The target is odorant-binding protein 23 from Mirini.

Target sequence: MYVFTVALSFALLNIVFTHPGHFDEDPECRPPHSHRHEEKECCKTPNLFSKNKDEMHELVHKCFEEAGIKKPHHGHHGPPPPGDEPPPPPPPPFHSKNNTKFECVEQCFLKNLELIDEEGDLKIDDFKALVGEKYTGDWASVGSAALEKCLEKTKTEEKESSKCKAGSKHVLLCIARESFINCPASDWTESEVCSDAKERVVKCPDIPPPMNH

Starting binder sequence: MTGEEFYDSMSDDGFLDYFLVNMHALGNRPYDSLTPEEQRIADGLAEFADYMWDREDRRRRRR

All structures here are modeled, and every effect on binding is a prediction drawn from them rather than a measurement.

For the V21W variant, the predicted strength of binding shrinks sharply. In the starting design, which serves as the reference, V21 of binder helix 2 rests against the target's L172, L173, A176 and M211. With tryptophan there, no reliable complex emerges. The indole ring is probably too large for a hydrophobic site that accommodates valine.

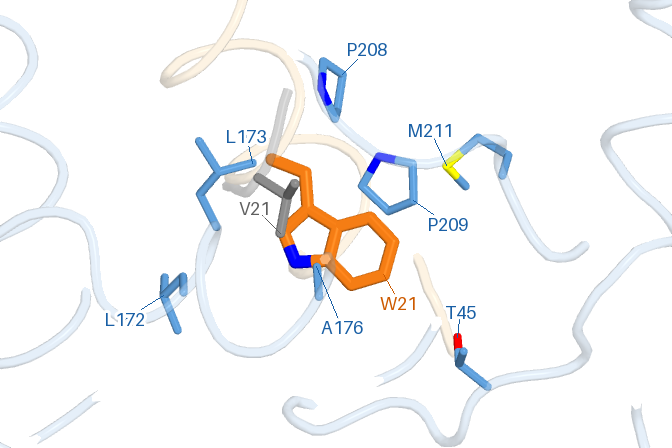
V21W near target L172, L173, A176 and M211, with the old side chain in gray, the new one in orange and target residues in blue. Dashes in these pictures mark polar contacts in a single prediction; only those that persist from model to model count as bonds in the text.

The paired replacement V21M+D57K is predicted to harm binding. Methionine puts a longer chain into the valine's site, while lysine reverses the charge of a helix 3 residue that hydrogen-bonds to target H61. The binder's placement becomes uncertain, and either replacement could be responsible.

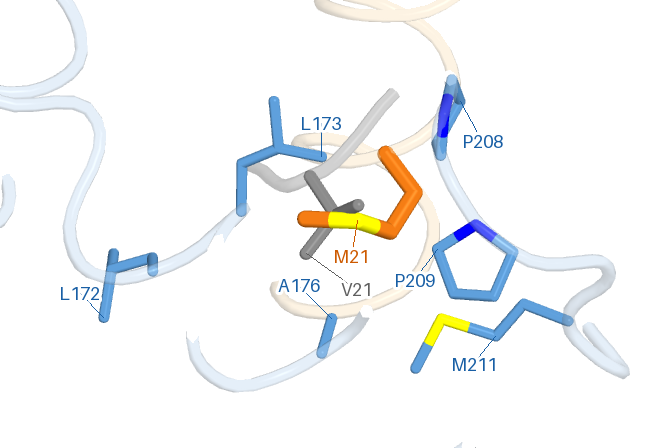
V21M beside target L172, L173, A176 and M211.

With G14N in the binder, computed binding worsens. The loop glycine only grazes target N47 and F49. Asparagine adds a hydrogen bond to the backbone of target N212, but binder L45 loses contact with target F94. The loop may need glycine's conformational freedom more than it needs the extra bond.

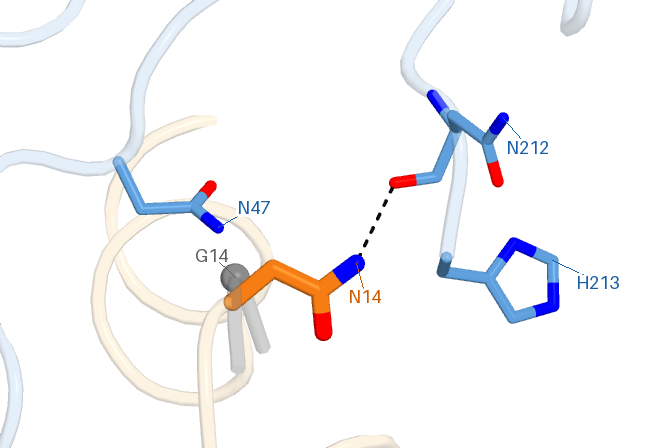
G14N with target N47, N212 and H213.

The expected effect of L20V is to weaken binding. Leucine in helix 2 lies against target F109 and L172. Valine keeps these contacts and also touches E106, but the neighboring binder V21 loses L172, among other shifts. A shorter, β-branched side chain may fill this space less well, and it is also less favorable in a helix.

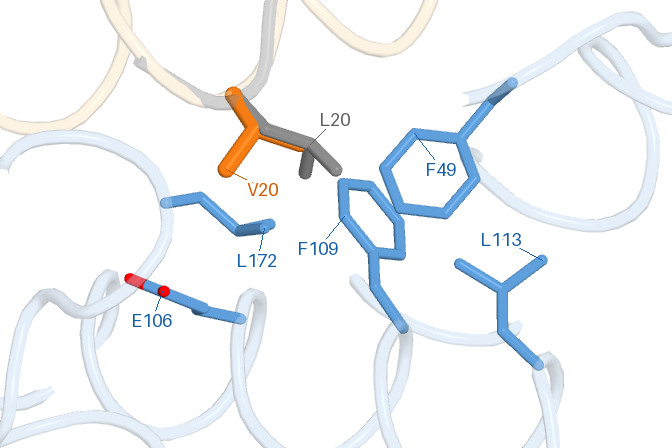
L20V among target E106, F109 and L172.

After E56L, predicted affinity for the target falls. The helix 3 glutamate hydrogen-bonds to target H57 and contacts E58 and H61. Leucine removes the like-charge pairing with E58, but gives up the hydrogen bond and touches only H61. The polar interaction is apparently worth more than the relief of repulsion.

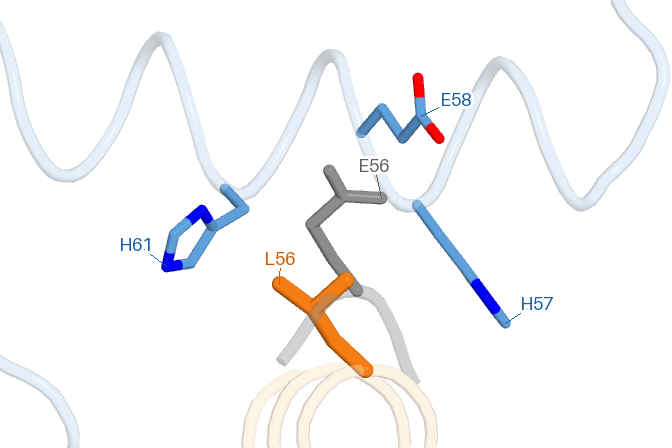
E56L facing target H57, E58 and H61.

In the Y18W variant, modeled recognition of the target is better than in the reference. Both aromatic side chains lie against target M211 and H213, and the broader indole may cover them more fully. Binder helix 1 also adjusts: Y7 hydrogen-bonds to target H57, and M10 gains M56 and H57 while losing a backbone hydrogen bond to K53. This variant becomes the reference.

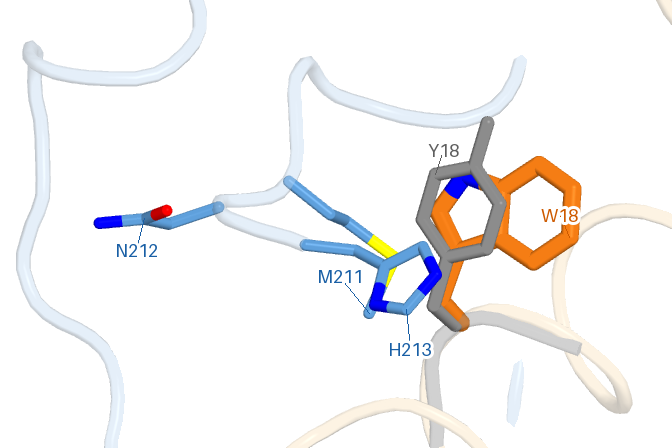
Y18W alongside target M211, N212 and H213.

For L45Q+E56F, the computed strength of binding drops steeply. In helix 3 of the reference, L45 contacts target F94 and E56 hydrogen-bonds to target H57. The variant puts a polar amide at the first site and a ring unable to make that bond at the second. It has no dependable binding pose, and the two effects cannot be separated.

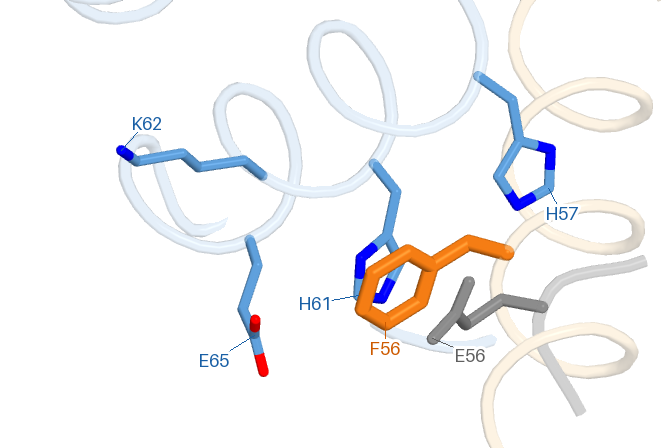
E56F, overlaid on the earlier design's pose, near target H57, H61 and E65.

The combination D8K+T35P is expected to be detrimental to binding. D8 in binder helix 1 forms a salt bridge with target K53, whereas lysine carries the same charge as that residue and hardly meets it. Proline at loop position 35 makes closer contact with target R30 than threonine does. The lost salt bridge is a plausible cause, although it is not tested alone.

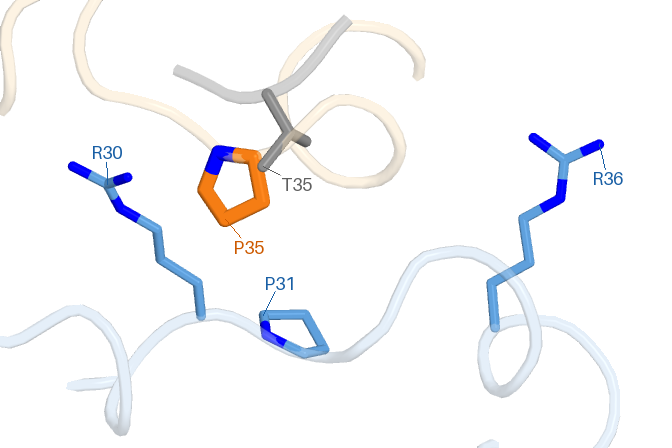
T35P near target R30 and R36.

With D8S+A46E, the prediction is poorer binding. Serine leaves a backbone hydrogen bond to target K53 in place of the salt bridge. Glutamate in helix 3 touches target P93, as alanine does, with no evident partner for its charge. Binder D12 gains hydrogen bonds to target S50 and K51, but Y7 and M10 lose target H57. The result again suggests a role for D8, without isolating it.

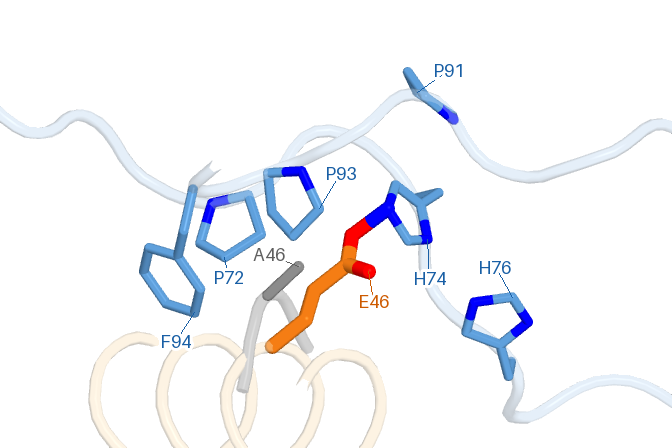
A46E near target P91, P93 and F94.

D17L is predicted to weaken binding greatly. The helix 2 aspartate sits against target N47 and L48 and hydrogen-bonds to the backbone of L48 and F49. Leucine is similar in shape but cannot accept hydrogen bonds, and the variant finds no convincing pose. The carboxylate probably anchors the helix to this target loop.

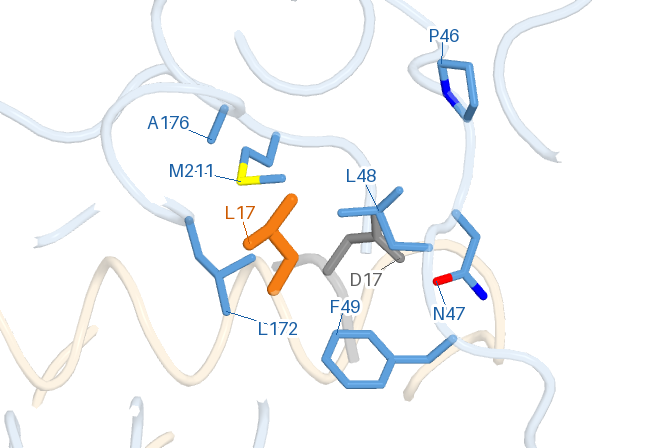
D17L at the target loop containing N47, L48 and F49.

Following H24S, modeled affinity improves. In the reference, this helix 2 histidine hydrogen-bonds to target H170 and contacts L173. Serine keeps both contacts, with a backbone hydrogen bond to H170, and also hydrogen-bonds to target E106. Binder F19 and L26 gain target V105 and F102, respectively, so the smaller residue may let the helix settle more favorably. H24S joins Y18W in the reference.

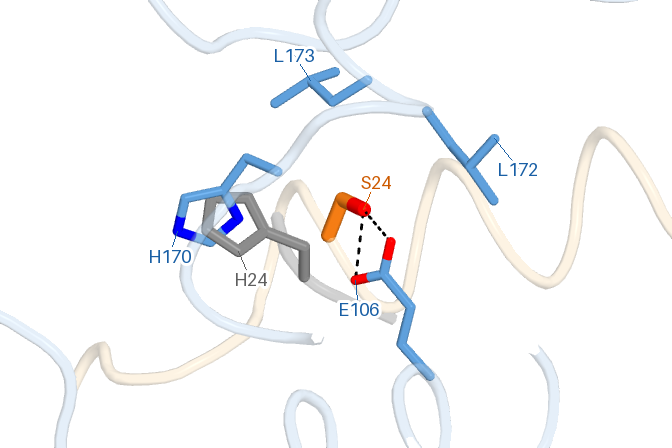
H24S near target E106, H170 and L173, with the old binder overlaid on the new pose.

In the V21D variant, predicted recognition is far poorer than in the reference. The valine here contacts target L173, A176 and M211, and aspartate yields no trustworthy complex. Its size is close to that of valine, so the likely problem is burying a charge among nonpolar side chains. Together with V21W, this suggests that the site selects for both size and hydrophobicity.

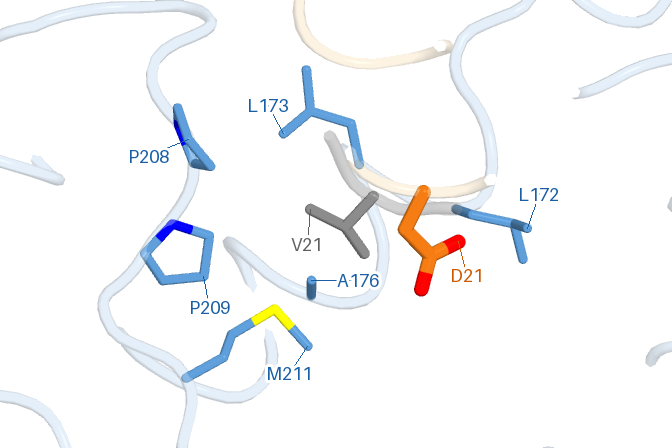
V21D, overlaid on the earlier design's pose, beside target L173, A176 and M211.

For the W53F variant, the expected strength of binding grows. The helix 3 tryptophan contacts target E65 and K71 and hydrogen-bonds to the backbone of I69. Phenylalanine gives up that bond and K71, but lies against H61, F64, E65, I69 and K70. The smaller ring appears to fit this stretch of target helix and loop better. W53F is carried into the reference.

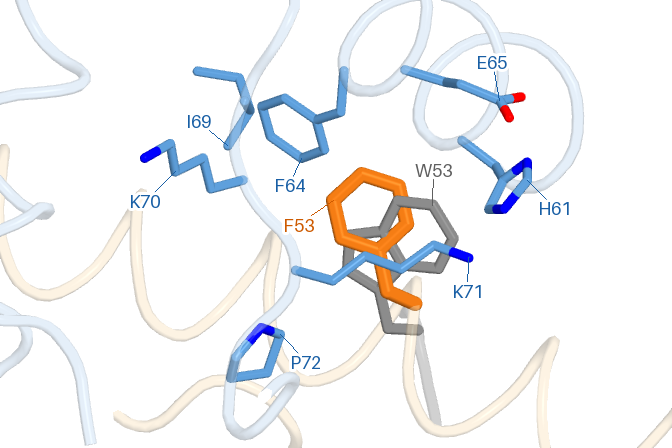
W53F among target H61, F64, E65, I69 and K71.

Together, N28M+D50G are predicted to benefit binding. In helix 2, methionine exchanges the asparagine's contact with target E103 for H170 and D206. In helix 3, neither aspartate nor glycine makes much contact, but binder A46, E47 and A49 now reach target N98, P72 and I69, respectively, while F53 loses I69 and K70. The gain could come from methionine's reach, the room left by glycine, or both. The reference takes on both replacements.

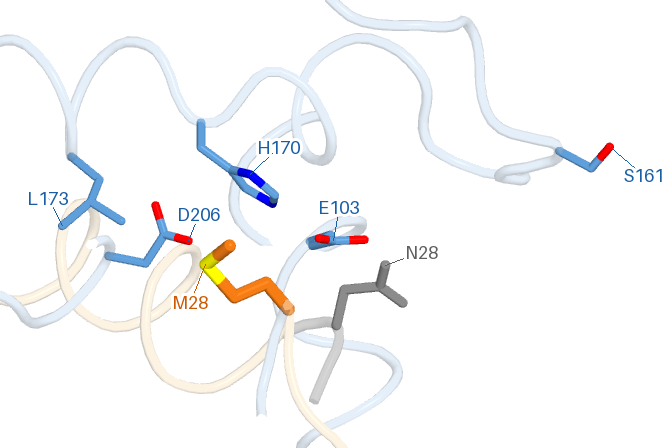
N28M with target E103, H170 and D206.

With D17I in the binder, computed binding worsens greatly. Isoleucine makes nonpolar contacts with target F49, L172 and M211, but the aspartate's hydrogen bonds to the backbone of L48 and F49 are gone. As with D17L, a hydrophobic side chain seems unable to substitute for these bonds. The reference is unchanged.

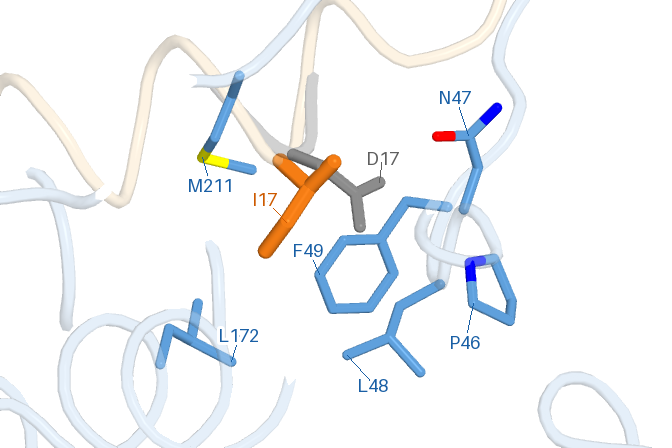
D17I near target L48, F49, L172 and M211.

The best design overall carries Y18W+H24S+N28M+D50G+W53F. It is predicted to bind far better than the starting design, and its interface is modeled with confidence.

Final binder sequence: MTGEEFYDSMSDDGFLDWFLVNMSALGMRPYDSLTPEEQRIADGLAEFAGYMFDREDRRRRRR

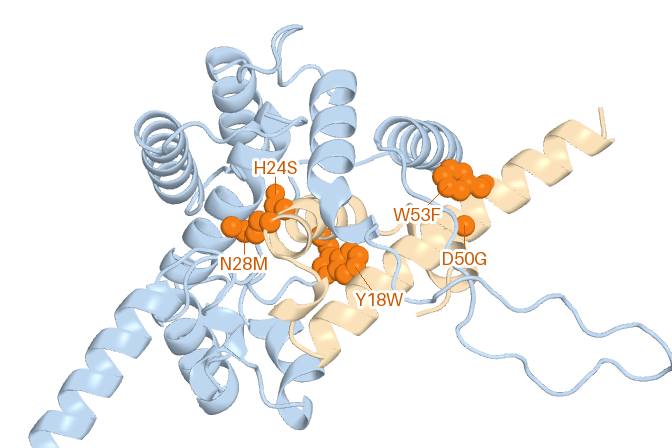
The whole final complex, with the target in pale blue, the binder in pale orange and side chains that differ from the start as orange spheres.

The predictions favor a binder whose second helix combines close hydrophobic packing with well-placed polar groups. Binder L16, F19, L20 and M23 cover the target surface around F49, M56, F102, V105 and F109, with leucine preferred to valine at position 20. Position 21 suits a compact nonpolar residue against target L173, A176 and M211. Position 17 calls for aspartate to bond with the target backbone at L48 and F49, position 18 for a broad aromatic ring against target M211 and H213, and position 24 for a small polar residue beside target E106.

In helix 3, the models prefer phenylalanine to tryptophan at position 53, against target H61, F64 and E65, and glutamate to leucine at position 56. Methionine at 28 and glycine at 50 are supported only as a pair, and aspartate at 8 only by paired replacements. The changes to avoid, on these predictions, are a bulky or charged residue at 21, a hydrophobic residue at 17, and asparagine in place of the loop glycine at 14.